Side-chain substitutions in a minibinder against a DHHA1 domain-containing protein

The target was a DHHA1 domain-containing protein from Euteleostomi.

Target sequence: MLNPASNRTGADDHVEAVDKLQKSVKVLQKNNLNLLRDMAVLIAENFKNNPNRGDLFCLHRKDGDNEFMNIIANEIGTEDTVLFLTVGDEKGAGLFLLAGPVGIVDELGPRVAELLEGKGAGKRGRFQGKANRMARRGEVEALLREHCRHRGSGEE

Starting binder sequence: SLSYEEKEALLEALEEYMEEEDADKDYVRMAMNELFLLDGDDDSFALFNEYYAIVEDAGFFDYN

Structure prediction before any mutation:
Amino acid sequence: MLNPASNRTGADDHVEAVDKLQKSVKVLQKNNLNLLRDMAVLIAENFKNNPNRGDLFCLHRKDGDNEFMNIIANEIGTEDTVLFLTVGDEKGAGLFLLAGPVGIVDELGPRVAELLEGKGAGKRGRFQGKANRMARRGEVEALLREHCRHRGSGEE
Amino acid sequence: SLSYEEKEALLEALEEYMEEEDADKDYVRMAMNELFLLDGDDDSFALFNEYYAIVEDAGFFDYN
């Protein structure tokens, strides 16, 4: 028979294996959070460095989180730019952020949430929430483009 | 799903944790992202936004 010094039970080996897996998951979660932050900064830099950029930025990604969207908004800034950011499955539920000048966000935020059949709230030029109908993202983008066009052509 | 009061209690506890000198920024960032995922009505998102502003102003989302 094998060495009595190796008489650890299968339960002891499983506890050790579970502990190592949990630590690995925590490391991967931290790495994912930091990679999303780095990507958010790069996405924002790419927009800011585009000489043909407009006053409306729309972006959808399958992968991301609430912090990812807010970092993009912070880096681009909301004084002159309206941002519509979404995360999740294009055919399902997900997260959204409408950011921009306080007046625009206060006006359009509830309408965006309604179009996405979702819920959300605004504060300091950031309206964020959940979308139940991400497939309607294109309708939100059209609404936002129409609103931004009217601002550019007149006082409304 | 958590009630509004349960969400409020979690956000309050997170704010109290943030006051610790050695508060782990990664833990706070992850917790805020997870709390946002919890289903809720518009009032729950408004509550979240108040605490998100506190966490953001305290620098917990800063890269450094």
């Amino acid at each position: 028979m094998l060495n009595p010094a190796s008489n650890r039970t299968g339960a002891d080996d499983h506890v050790e294996a579970v502990d190592k897996l949990q630590k690995s998951v925590k490391v991967l979660q931290k790495n994912n959070l930091n990679l999303l932050r780095d990507m958010a900064v790069l996405i924002a830099e790419n927009f800011k460095n585009n000489p043909n950029r407009g006053d409306l930025f729309c972006l959808h990604r399958k992968d991301g989180d609430n912090e990812f969207m807010n970092i993009i908004a912070n880096e681009i800034g909301t004084e002159d730019t309206v941002l519509f950011l979404t995360v999740g499955d294009e055919k399902g539920a997900g997260l959204f952020l409408l950011a921009g000048p306080v007046g625009i966000v206060d006006e359009l935020g509830p309408r965006v949430a309604e179009l996405l059949e979702g819920k959300g709230a605004g504060k300091r030029g950031r309206f964020q929430g959940k979308a139940n109908r991400m497939a309607r993202r294109g309708e939100v983008e059209a609404l936002l483009r129409e609103h931004c066009r009217h601002r550019g052509s007149g006082e409304e | 799903s958590l009630s509004y009061e349960e969400k409020e209690a979690l956000l309050e506890a997170l704010e109290e944790y943030m006051e610790e000198e050695d508060a782990d920024k990664d833990y706070v960032r992850m917790a805020m992202n997870e709390l946002f995922l919890l289903d809720g009505d518009d009032d729950s998102f408004a509550l979240f936004n108040e605490y998100y502003a506190i966490v953001e102003d305290a620098g917990f989302f800063d890269y450094n």

All structures and outcomes here were predicted by computation, and none was tested experimentally.

The first step combined Leu37→Tyr and Gly40→Asp in the binder, and was predicted to be very harmful. Leu37 had rested on target Leu95 and made a backbone hydrogen bond to target Lys130, while Gly40 had only grazed target Lys119. The variant could not be placed reliably, and either substitution could have been responsible.

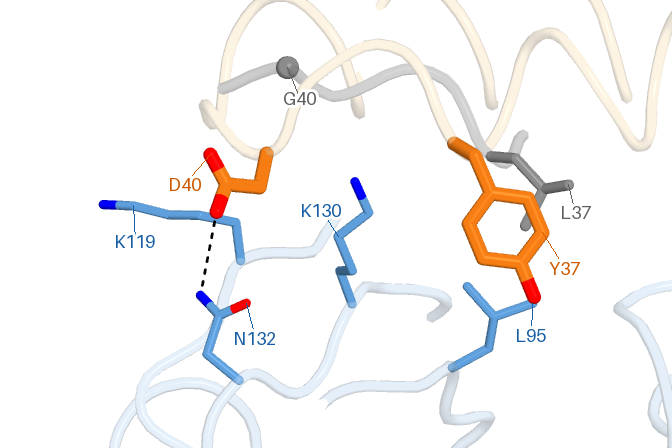
Leu37→Tyr and Gly40→Asp, with old side chains in gray, new ones in orange, and target Leu95, Lys119 and Lys130 in blue. Dashes in these pictures mark polar contacts in a single prediction; only those that persist from model to model count as bonds in the text.

Next, Ala53→Asp in helix 3 was predicted to be harmless, though no improvement. Alanine's contact with target Lys123 became a salt bridge, but binder Phe36 lost touch with target Leu95 and Gln128, which may have cancelled any benefit. The starting design remained the parent.

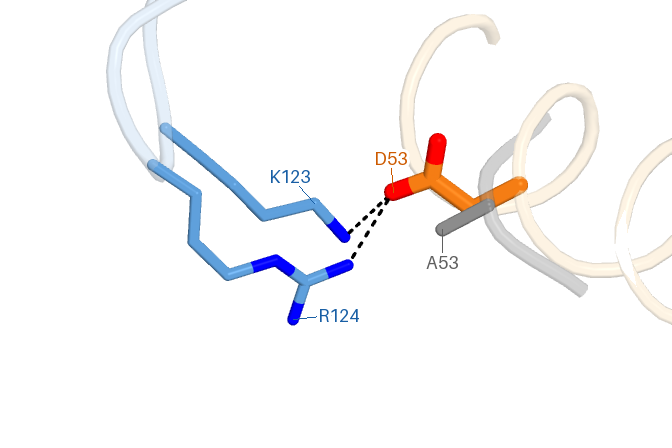
Ala53→Asp beside target Lys123 and Arg124.

Leu38→Phe, in helix 2, brought a large predicted loss. Leucine had brushed target Lys130, and phenylalanine found no lasting partner. Binder Asn33 lost its hydrogen bond to the backbone of target Glu67, and binder Phe36 lost some packing, so the larger ring may have disturbed how the helix sat.

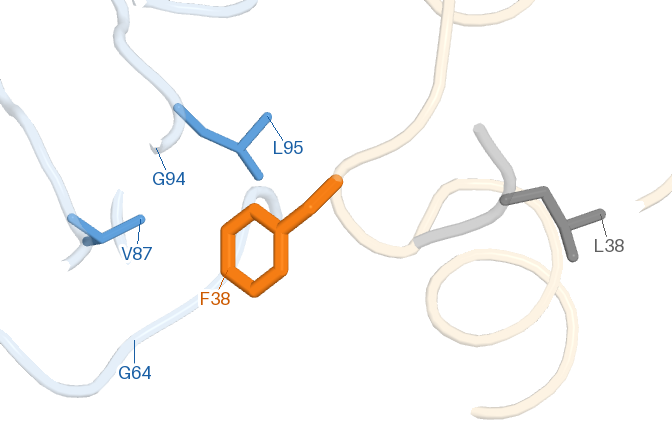
Leu38→Phe near target Gly64, Val87, Gly94 and Leu95, with the old binder laid onto the new pose.

Pairing Ala53→Asp with Phe61→Leu left the prediction essentially unchanged. Asp53 formed salt bridges with target Lys123 and Arg124, but binder Asp57 lost its own bridge to that arginine, suggesting that one acid had replaced another. Loop position 61 gave up its contact with target Glu67. The pair was not kept.

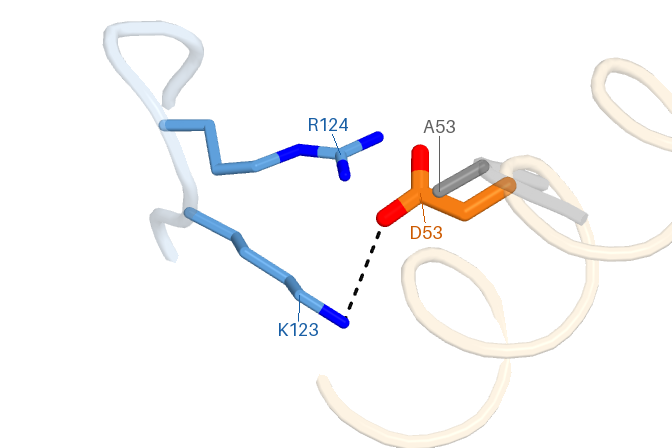
Ala53→Asp in the double variant, with target Lys123 and Arg124.

Phe61→Leu alone was favored by the calculation, and this variant became the parent. The ring had lain against target Glu67, whereas leucine had no steady partner. Binder Asn33 gained a hydrogen bond to target Asp65, but bonds to target Asn34 and Asn74 disappeared, so the contacts did not clearly explain the gain. In the previous step, Asp53 had apparently offset it.

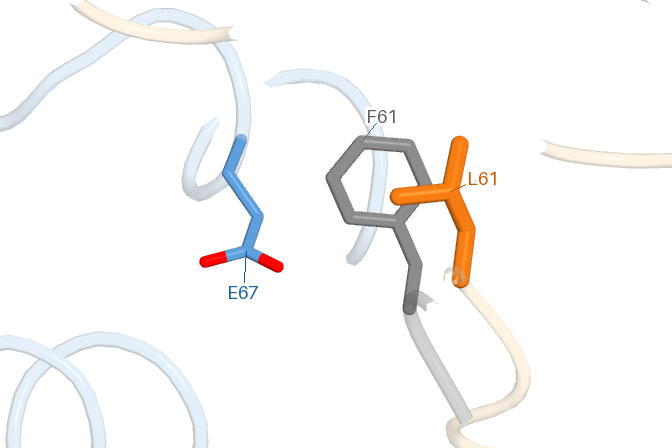
Phe61→Leu beside target Glu67.

On the new parent, Asp26→Asn with Asp57→Ile was predicted to destabilize the complex greatly. Asp26 in helix 2 had formed a salt bridge with target Lys30, and Asp57 in helix 3 another with target Arg124. With both charges gone, no dependable binding arrangement emerged. At least one of these pairings probably mattered, though the step could not say which.

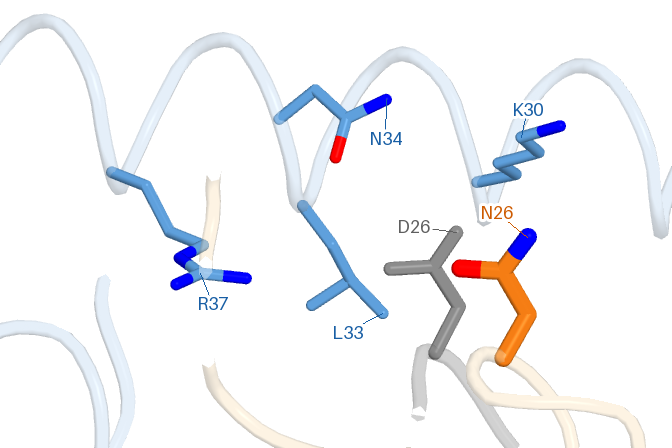
Asp26→Asn near target Lys30, Leu33, Asn34 and Arg37.

The predicted effect of Phe45→Gln was strongly negative. From helix 3, the ring had covered target Lys119, Gly120, Ala121, Gly129 and Lys130. Glycines leave a strand's backbone exposed, offering a flat surface that suits an aromatic ring. Flexible, polar glutamine presumably could not cover it, and the binder's position became uncertain.

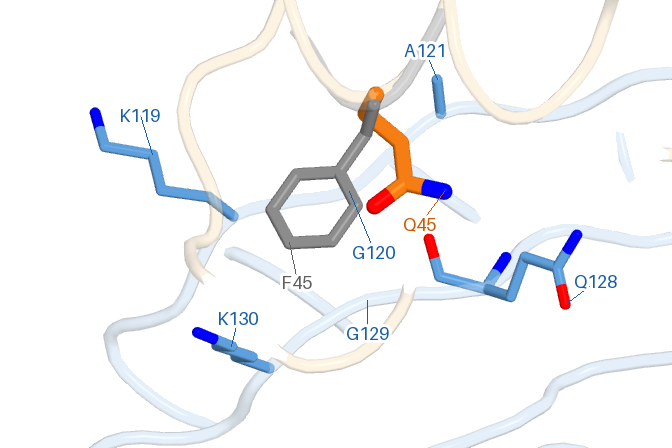
Phe45→Gln laid onto the earlier design's pose, with target Lys119 to Ala121 and Gln128 to Lys130.

Phe36→Ser was heavily disfavored by the calculation. This helix 2 ring had nestled against target Asn66, Leu95, Gln128 and Gly129, and the variant had no reliable placement. Serine was probably too small and polar to fill that space.

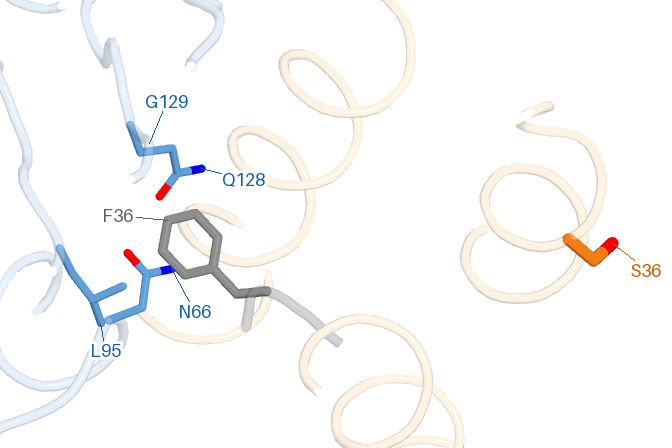
Phe36→Ser laid onto the earlier design's pose, with target Asn66, Leu95, Gln128 and Gly129.

Asn49→Leu, in helix 3, was predicted to be very harmful. Asparagine had touched target Lys123 and hydrogen-bonded to target Gln128 and the backbone of target Ala121. Leucine is similar in size, but its side chain can make neither bond, which may be why the variant could not be positioned with confidence.

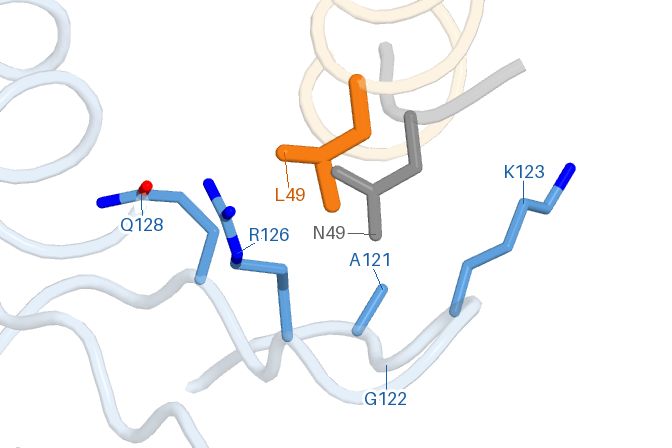
Asn49→Leu among target Ala121, Gly122, Lys123, Arg126 and Gln128.

The next step joined Arg29→Leu to Tyr63→Phe, for a large predicted loss. Arg29 in helix 2 had formed a salt bridge with target Glu67, despite lying near the like charge of target Arg37. Tyr63, in a loop, had leaned on target Arg37 and Ile71. No trustworthy pose remained. Losing the bridge may have outweighed any relief from repulsion, but the missing tyrosine hydroxyl could also have contributed.

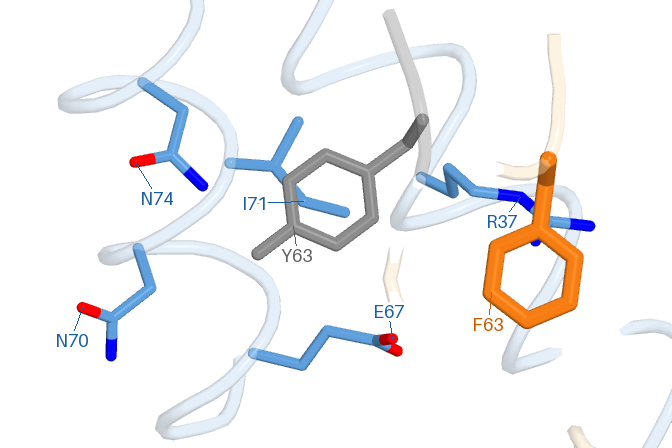
Tyr63→Phe laid onto the earlier design's pose, near target Arg37, Glu67 and Ile71.

Asp39→Val was predicted to stabilize the complex and was carried forward. This loop position exchanged a salt bridge with target Lys130 for a backbone hydrogen bond to it. Binder Phe36 gained packing and a backbone bond with the same lysine, although binder Leu38 and Asp42 each lost a hydrogen bond. Valine may have helped the loop settle around the lysine in a way that was worth more than the charge pair.

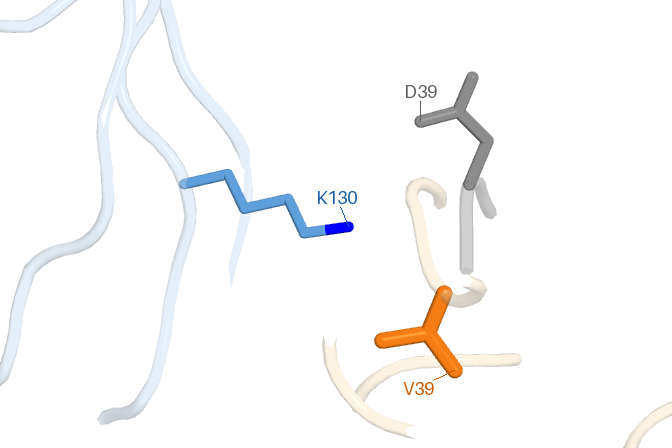
Asp39→Val beside target Lys130, with the old binder laid onto the new pose.

Together, Phe36→Met and Ala53→Val had a strongly negative predicted effect. Methionine kept most of the ring's partners but no longer packed against target Lys130, while valine reached target Arg124 as well as Lys123. Binder Met30, Asn49 and Tyr63 each lost some packing. A flexible chain may have replaced the ring poorly, or the branched valine may have strained helix 3.

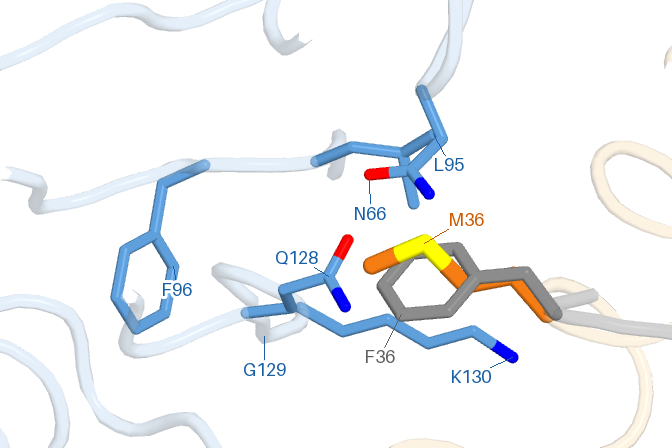
Phe36→Met among target Asn66, Leu95, Gln128, Gly129 and Lys130.

The calculation strongly disfavored Asn49→Leu combined with Tyr52→Trp. Leu49 still touched target Ala121 and Gln128, but without hydrogen bonds. Tyr52 had rested on target Arg126, whereas tryptophan lay against target Glu67 and Asn70, and binder Glu56 lost its salt bridge to that arginine. Given its earlier result alone, Leu49 could plausibly account for the loss, leaving tryptophan's effect unknown.

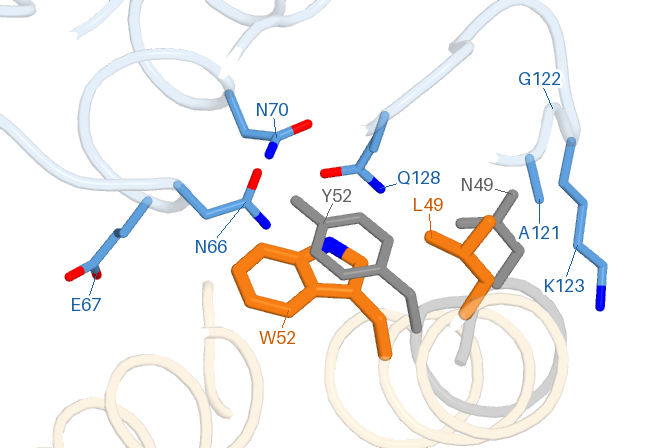
Asn49→Leu and Tyr52→Trp, with target Glu67, Asn70, Ala121 and Gln128.

Met30→Ile with Ser44→Glu gave a predicted gain, and both entered the parent. In helix 2, isoleucine met target Leu33 as methionine had, while position 44 in helix 3 had no consistent target contact before or after. Binder Asp42 gained contact with target Lys119 and recovered its hydrogen bond to the backbone of target Gly120. The benefit may have been indirect, and could not be assigned to either substitution.

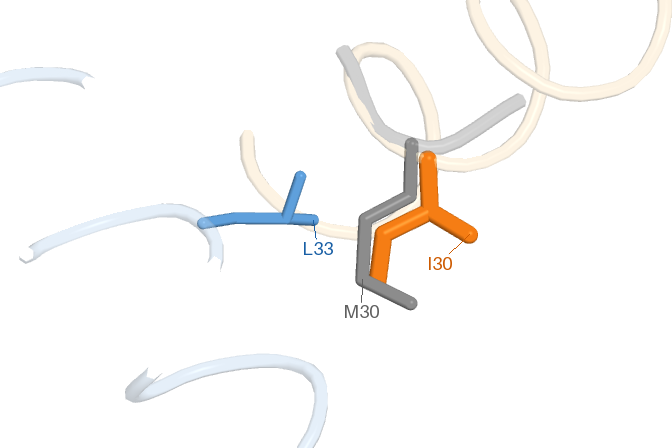
Met30→Ile beside target Leu33.

Leu37→Glu was neutral in the calculation and was not adopted. Contact with target Leu95 disappeared, but the backbone hydrogen bond to target Lys130 survived, and binder Phe36 regained packing on that lysine. The backbone here seemed to matter more than a hydrophobic side chain.

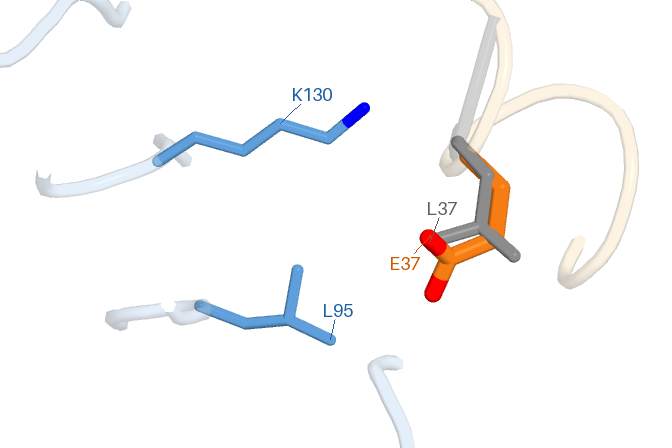
Leu37→Glu with target Leu95 and Lys130.

Phe48→Leu, in helix 3, was predicted to destabilize the complex severely. The ring had only skimmed target Asn66 and Gln128, and leucine made no persistent contact. Yet binder Phe36 lost its packing on target Leu95 and Gly129 and its backbone bond to target Lys130. Phe48 therefore probably served as a support, holding Phe36 in place.

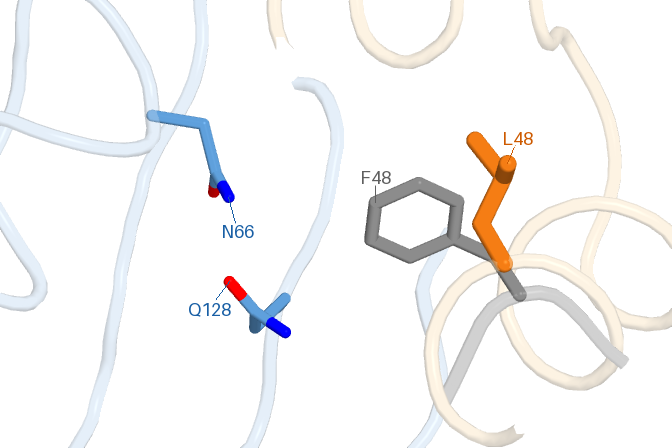
Phe48→Leu near target Asn66 and Gln128.

The best design carried Met30→Ile, Asp39→Val, Ser44→Glu and Phe61→Leu. The calculation favored it greatly over the start and modelled its interface with confidence.

Final binder sequence: SLSYEEKEALLEALEEYMEEEDADKDYVRIAMNELFLLVGDDDEFALFNEYYAIVEDAGFLDYN

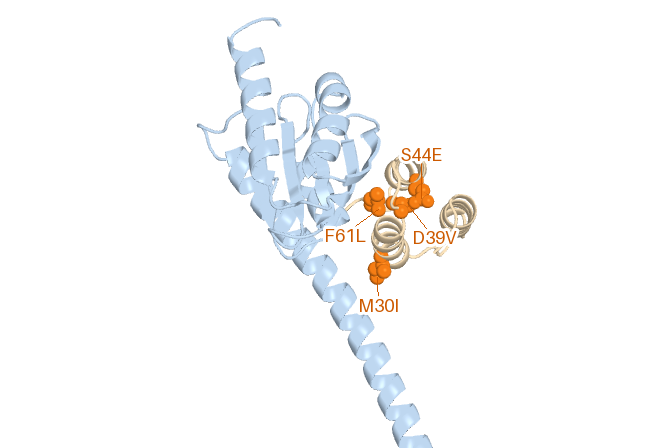
The whole final complex, with the target in pale blue, the binder in pale orange and side chains that differ from the start as orange spheres.

Against this target, the predictions favored a binder with aromatic rings at positions 36 and 45 covering the target's glycine-rich strands, a supporting phenylalanine at 48, and a hydrogen-bonding asparagine at 49. They also favored valine at 39, with the nearby binder backbone bonding to target Lys130, and leucine over phenylalanine at 61. Around this center, binder Asp26, Glu50, Glu56 and Asp57 paired with basic target residues, binder Arg29 paired with target Glu67, and binder Ile30 and Tyr63 lay against target helices, though none of these was tested alone.

The predictions argued against replacing the central rings with smaller or polar side chains, trading the hydrogen bonds of binder Asn49 for hydrophobic contact, putting a ring at 38, or removing the acids at 26 and 57 together. An added salt bridge at binder position 53 brought no predicted benefit.